Side chains at the interface of a minibinder and a hydrogenase maturation factor

The starting design is a helical minibinder of 93 residues, modelled against a hydrogenase maturation factor, or possibly one domain of it.

Target sequence: MLKRFTYRGYDVEIEATEREGDTLGPRVLVGMSIVRTRDGEVLFLEAPIRMLPAGKTITRELAIEYRRDEARRRIDNSLS

Starting binder sequence: VDDADVYGRWFLRQVRRRARRRRGASLQDLMAEIIAEEWDPLAKDYARALLGASPEEAELIQEVYFRFPRGRLRRRGIIEEAARRLRELARRR

This is the structural model for those sequences.
Amino acid sequence: MLKRFTYRGYDVEIEATEREGDTLGPRVLVGMSIVRTRDGEVLFLEAPIRMLPAGKTITRELAIEYRRDEARRRIDNSLS
Amino acid sequence: VDDADVYGRWFLRQVRRRARRRRGASLQDLMAEIIAEEWDPLAKDYARALLGASPEEAELIQEVYFRFPRGRLRRRGIIEEAARRLRELARRR
């Protein structure tokens, strides 16, 4: 599952991939990139890693929601 | 558990995006630059190793990179893991 959007002059790309679960529950791998639109300068780049939110069962949709919120915070912080 | 296909597809998208802005750069240079920009501090060890590698070493470093989750590698770095893989393969003969 791939989500792309722009925010305040940055291109955000989030990929959530579901894999076979284990004893810790469902396995969702999430990667994210945040780059400045005008020149491609990287603000944040993280390869797919397993997301394990406390108190909730992880899905691809929930993982993308969490990362979208994180991306907006990182962009806001970088512009303040 | 082998998630190399997930890492590889994601990484190739990063390579493709950067190549549009870096005419003339070798694939090895693009890969090292992308790895160095990753948030994970161990990715810098990958980038350093890849920039100094022979073509044969680069292939092995890339194989290790795509097959192992980055947060699990020790401070000794990716070249030592690649070397262990080479020694292991040699023993199978």
């Amino acid at each position: 599952m791939l989500k792309r959007f722009t925010y305040r002059g940055y291109d955000v790309e989030i990929e959530a991939t579901e894999r076979e679960g284990d004893t810790l529950g469902p396995r969702v791998l999430v990667g994210m990139s945040i780059v400045r639109t005008r020149d491609g300068e990287v603000l944040f780049l993280e390869a797919p890693i397993r997301m394990l939110p406390a108190g909730k069962t992880i899905t691809r949709e929930l993982a993308i929601e969490y990362r979208r919120d994180e991306a907006r915070r990182r962009i806001d912080n970088s512009l303040s | 558990v082998d998630d190399a296909d997930v890492y590889g597809r994601w990484f190739l998208r990063q390579v493709r995006r950067r190549a549009r802005r870096r005419r003339g750069a070798s694939l090895q240079d693009l890969m090292a630059e992308i790895i160095a920009e990753e948030w994970d501090p161990l990715a810098k060890d990958y980038a350093r190793a890849l920039l100094g590698a022979s073509p044969e070493e680069a292939e092995l470093i890339q194989e290790v990179y795509f097959r192992f989750p980055r947060g699990r590698l020790r401070r000794r770095g990716i070249i030592e893991e690649a070397a262990r893989r080479l020694r292991e393969l040699a023993r199978r003969r």

All structures and outcomes here are computed rather than measured, and real binding may differ.

The binder lays its first helix across the target's strands and neighbouring loops. Along that helix, Asp3, Asp5 and Arg13 form salt bridges, while Val6, Tyr7, Trp10, Gln14 and Arg21 rest against the surface. Binder residues 37 to 39 run alongside the target's Val42, Phe44 and Leu45. Every mutation is in the binder, and each mutant is compared with the baseline, meaning the best design so far.

1. With tryptophan 10 to arginine, arginine 17 to threonine and glutamate 38 to alanine, affinity will probably fall sharply. In the baseline, Trp10 lies against target residues Leu45 to Pro48, Glu38 touches target Leu45, and Arg17 only grazes the surface. The mutant cannot be placed reliably, and the three mutations cannot be judged separately.

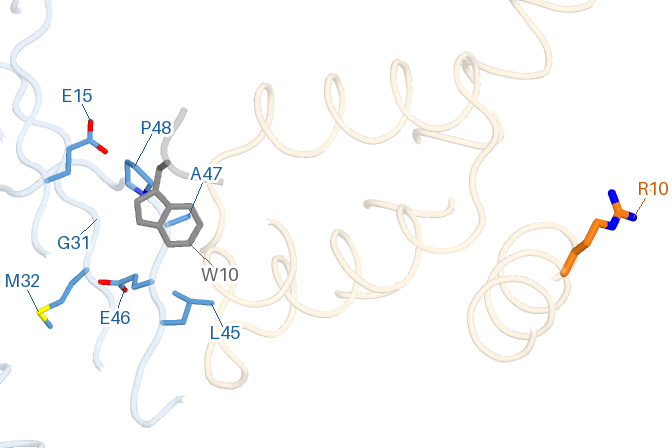
Tryptophan 10 to arginine overlaid on the baseline pose, with the old side chain gray, the new one orange and target residues, including Glu15 and Leu45 to Pro48, blue. These views use one predicted model apiece and draw its polar contacts as dashes; the discussion ignores those that don't recur across predictions.

2. Put simply, tryptophan 10 to methionine is predicted to make the binder stick far less tightly. The indole ring covers target Leu45 to Pro48, and without it no dependable pose emerges. Methionine is also hydrophobic, so the site seems to need a broad, rigid shape as well.

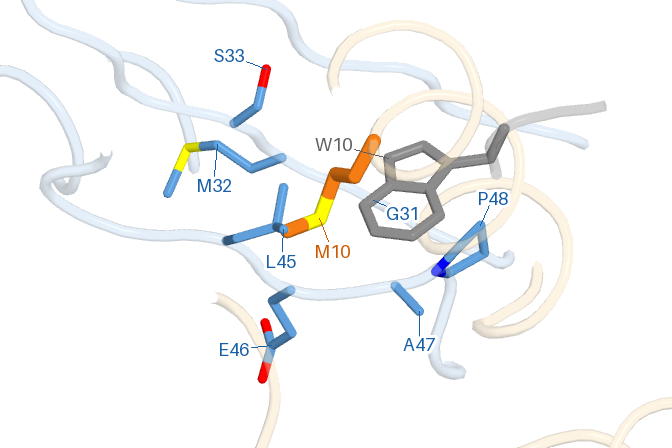
Tryptophan 10 to methionine on the baseline pose, near target Gly31 to Ser33 and Leu45 to Pro48.

3. Introduced into the baseline, tyrosine 7 to aspartate produces a large loss in modelled binding. The tyrosine sits against target Pro48, whereas the mutant's placement is uncertain. Aromatic rings pack well on proline, and a short, charged side chain is probably a poor substitute.

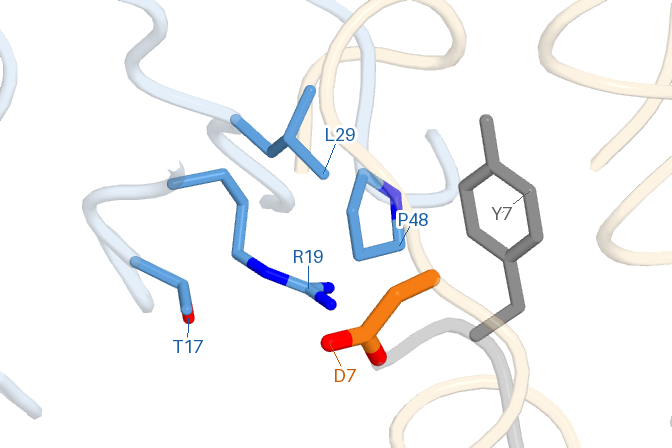
Tyrosine 7 to aspartate on the baseline pose, with target Thr17, Arg19, Leu29 and Pro48.

4. On changing aspartate 3 to lysine, affinity is expected to drop steeply. The aspartate pairs with target Arg19 and Arg27 and touches Leu29. Lysine would bring a positive charge to those arginines, so repulsion is plausible, although the mutant has no trustworthy pose to show it.

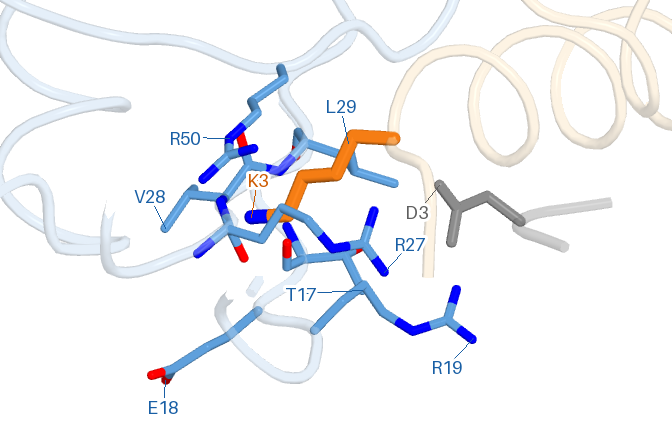
Aspartate 3 to lysine on the baseline pose, near target Arg19, Arg27 and Leu29.

5. Aspartate 3 to leucine makes the binder hold less tightly in the prediction. Again its position is unresolved. Leucine cannot form salt bridges with target Arg19 and Arg27, but neither would it repel them, which may be why it costs less than lysine.

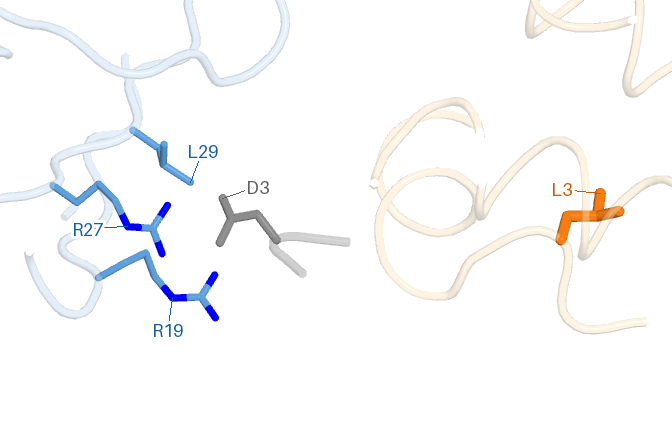
Aspartate 3 to leucine on the baseline pose, beside target Arg19, Arg27 and Leu29.

6. Placed in the baseline, isoleucine 78 to glycine produces a gain in predicted binding. Neither residue at this loop position keeps contact with the target. Elsewhere, binder Tyr7 shifts from target Pro48 to Ala47, binder Glu38 gains packing against target Glu46 and a hydrogen bond to the Ala47 backbone, and binder Asp5 loses its salt bridge to target Arg19. Glycine may let the loop relax, but the contacts do not clearly explain the gain. This mutant becomes the baseline.

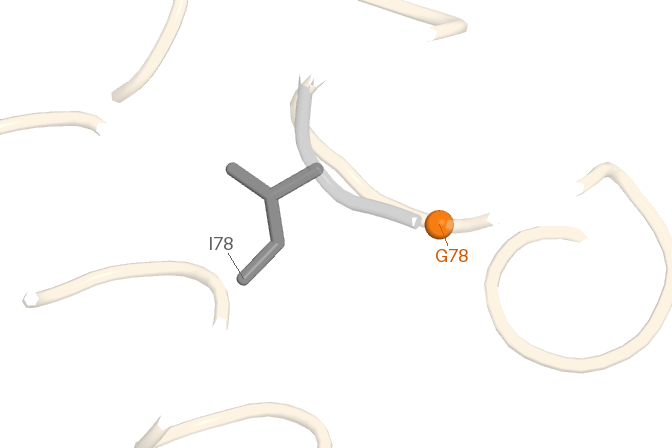
Isoleucine 78 to glycine, with the earlier binder overlaid on the new pose and no target residue near enough to draw.

7. With tryptophan 10 to valine, affinity will probably decrease greatly. The baseline's tryptophan now reaches target Glu15 and Gly31 as well as Leu45 to Pro48, while the mutant finds no convincing placement. Valine is probably much too small to span this patch.

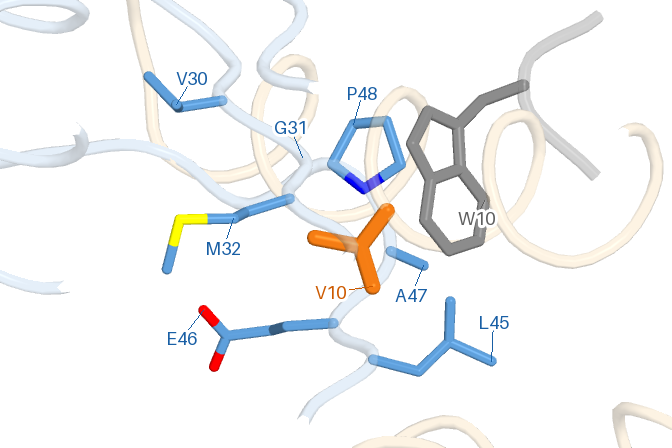
Tryptophan 10 to valine on the baseline pose, with target Val30 to Met32 and Leu45 to Pro48.

8. Arginine 17 to methionine is expected to leave the binder sticking about as before. In the current baseline, the arginine forms a salt bridge with target Glu13 and a hydrogen bond with Ser33. Methionine merely brushes Glu13, while binder Trp39 picks up target Arg74. The polar contacts may be worth little, or the new packing may offset their loss. The baseline keeps arginine.

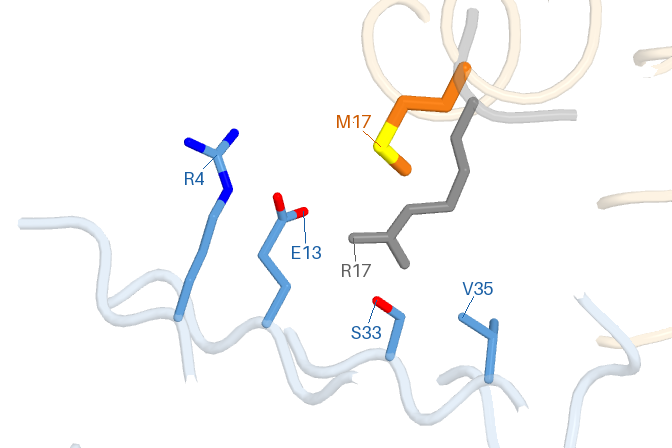
Arginine 17 to methionine, with target Arg4, Glu13, Ser33 and Val35.

9. Introduced into the baseline, glutamate 38 to methionine improves computed binding. The glutamate touches target Glu46 and hydrogen bonds to the Ala47 backbone; methionine instead settles against target Leu45. A nonpolar partner for leucine plausibly serves better than an acid beside another acid. Met38 is carried forward with Gly78.

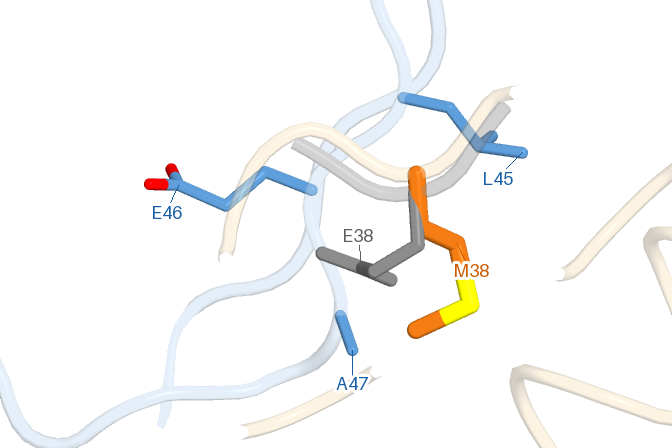
Glutamate 38 to methionine, beside target Leu45, Glu46 and Ala47.

10. Given alanine 36 to arginine, tryptophan 39 to glycine and arginine 75 to glycine, affinity is predicted to fall a long way. Binder positions 36 and 75 have no lasting target contact before or after. Trp39, however, leans on target Phe44 and makes a backbone hydrogen bond with Leu45, and glycine does neither. That loss is the likeliest cause, though it is not tested alone.

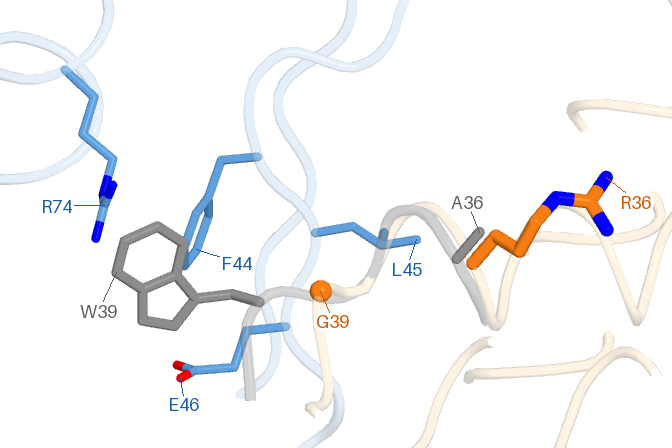
Tryptophan 39 to glycine and alanine 36 to arginine, with target Phe44, Leu45, Glu46 and Arg74.

11. Put simply, methionine 38 to tyrosine makes the modelled binder stick much less tightly. Tyrosine retains target Leu45 and adds Ala47. Binder Pro69 also meets target Leu52, and binder Arg70 pairs with target Glu46, but binder Asp40 now approaches that same negative charge. The bulky ring may force a poorer fit. More contacts need not mean a better design.

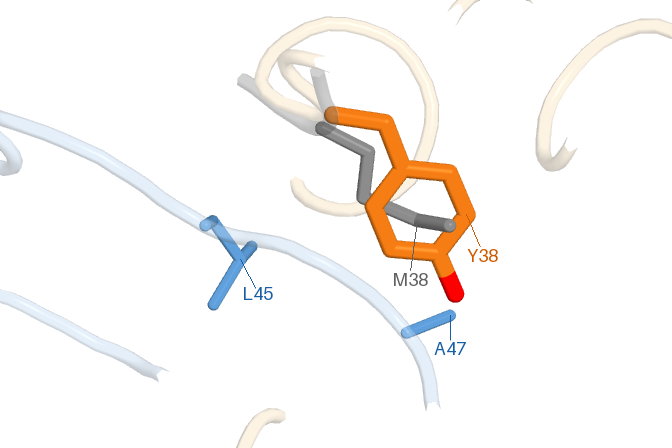
Methionine 38 to tyrosine, beside target Leu45 and Ala47.

12. Introduced together, valine 1 to glutamine, tryptophan 10 to lysine and arginine 13 to tyrosine produce a large loss in predicted binding. Val1 has no stable contact in the baseline, but Trp10 covers target Leu45 to Pro48, and Arg13 pairs with target Glu13 and Glu15. The mutant has no reliable pose. The single mutations at position 10 suggest that losing tryptophan could suffice.

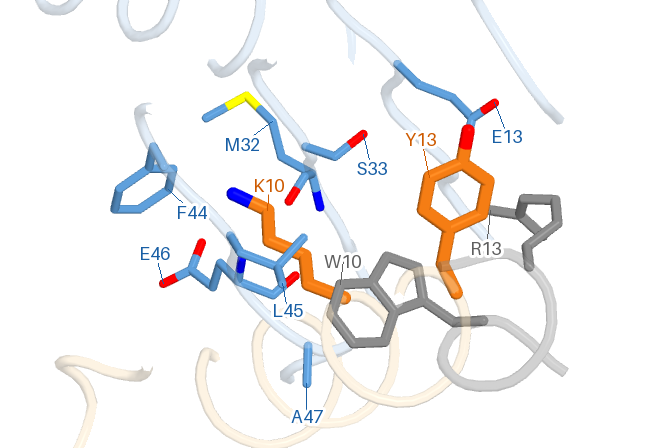
Tryptophan 10 to lysine and arginine 13 to tyrosine on the baseline pose, near target Glu13 and Phe44 to Ala47.

13. With arginine 17 to valine, arginine 21 to tyrosine and aspartate 40 to glutamate, affinity will probably decline sharply. Val17 gives up the links to target Glu13 and Ser33, while Tyr21 preserves the contacts with target Thr37, Asp39 and Gly40. Position 40 goes from skimming target Ile49 to pressing against target Glu46. Repulsion is a reasonable suspect, as in mutant 11, but is not isolated.

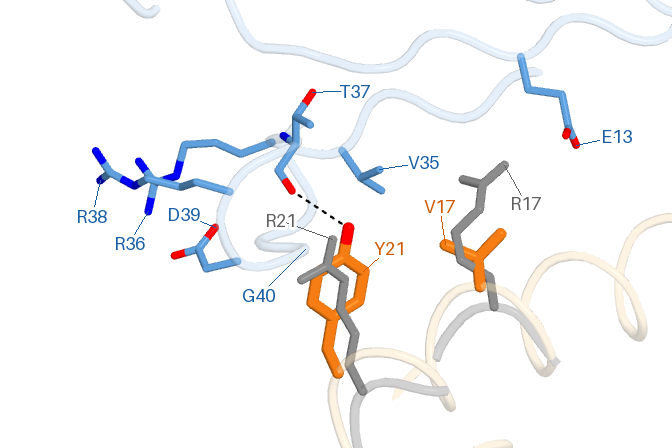
Arginine 21 to tyrosine and arginine 17 to valine, with target Glu13 and Val35 to Gly40.

14. Together, aspartate 2 to serine, tyrosine 7 to phenylalanine and arginine 18 to leucine are predicted to make the binder stick more tightly. Position 2 still grazes target Arg19, the ring at 7 still meets target Ala47, and position 18 loses a glancing contact with target Val42. Binder Arg17 trades target Glu13 and Ser33 for packing against Val35, and binder Arg21 gains a hydrogen bond to the target's Asp39 backbone. No single mutation can take the credit, and all three enter the baseline.

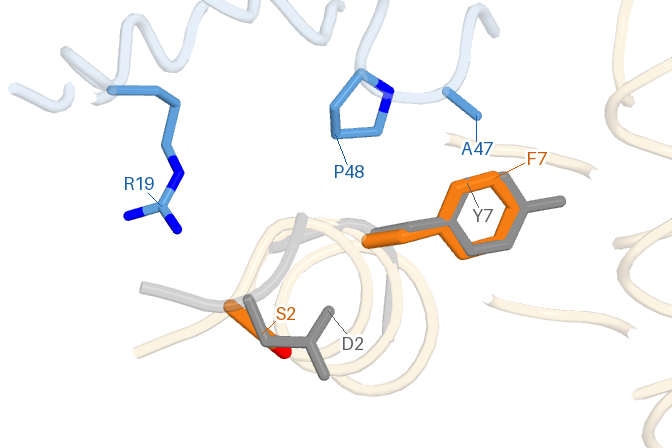
Tyrosine 7 to phenylalanine and aspartate 2 to serine, with target Arg19, Ala47 and Pro48.

15. Made in the baseline, valine 6 to tyrosine, tryptophan 10 to phenylalanine and tryptophan 39 to lysine produce a steep loss in computed binding. Position 6 keeps target Thr17 but exchanges Leu29 and Pro48 for Arg19. Phe10 still covers target Leu45 to Pro48, touching Met32 in place of Gly31, and Lys39 retains the contacts with target Phe44 and Leu45. Poorer nonpolar packing may be responsible, but the blame cannot be divided.

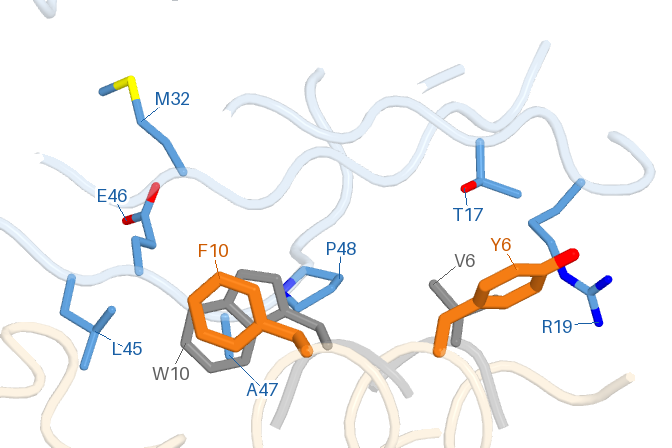
Tryptophan 10 to phenylalanine and valine 6 to tyrosine, with target Thr17, Arg19, Met32 and Leu45 to Pro48.

16. On changing arginine 13 to lysine, affinity will probably stay about where it is. Lysine keeps the salt bridges to target Glu13 and Glu15 and avoids the close approach to target Arg4. Either positive side chain appears to serve, and the baseline retains arginine.

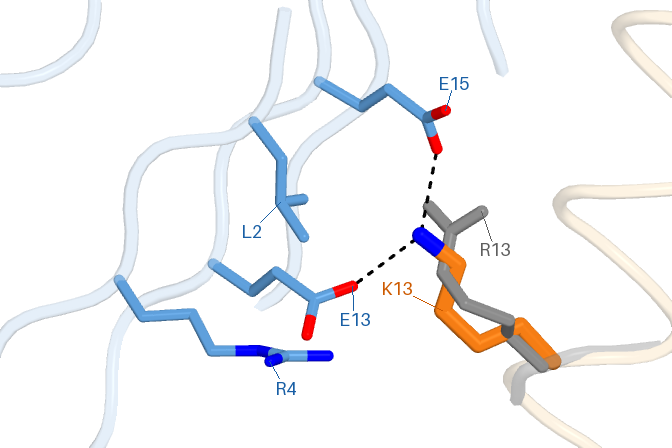
Arginine 13 to lysine, with target Leu2, Arg4, Glu13 and Glu15.

The best design is mutant 14, which is predicted to bind far better than the start. It carries Ser2, Phe7, Leu18, Met38 and Gly78.

Final binder sequence: VSDADVFGRWFLRQVRRLARRRRGASLQDLMAEIIAEMWDPLAKDYARALLGASPEEAELIQEVYFRFPRGRLRRRGGIEEAARRLRELARRR

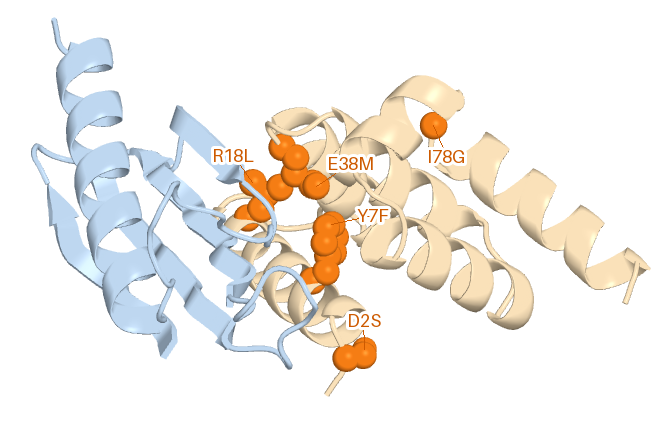
The whole final complex, with the target pale blue, the binder pale orange and side chains that differ from the start as orange spheres.

The predictions favor a binder built around the target's stretch from Phe44 to Pro48. Tryptophan at binder position 10 is central, and neither methionine nor valine replaces it. Around it, the favored design has an aromatic ring at 7 and a flexible, nonpolar methionine at 38. Binder Val6 and Trp39, the latter pairing its backbone with target Leu45, also look worth keeping, though they are changed only in combinations.

Beside this core, the predictions favor an acid at binder position 3 for target Arg19 and Arg27, and arginine or lysine at 13 for target Glu13 and Glu15. Binder Arg21 holds the target loop from Thr37 to Gly40, position 17 tolerates methionine, and glycine is preferred to isoleucine at 78, away from the interface. The changes to avoid are a smaller side chain at 10, aspartate at 7, loss of the acid at 3, tyrosine at 38 and, more tentatively, negative charge pressed against target Glu46.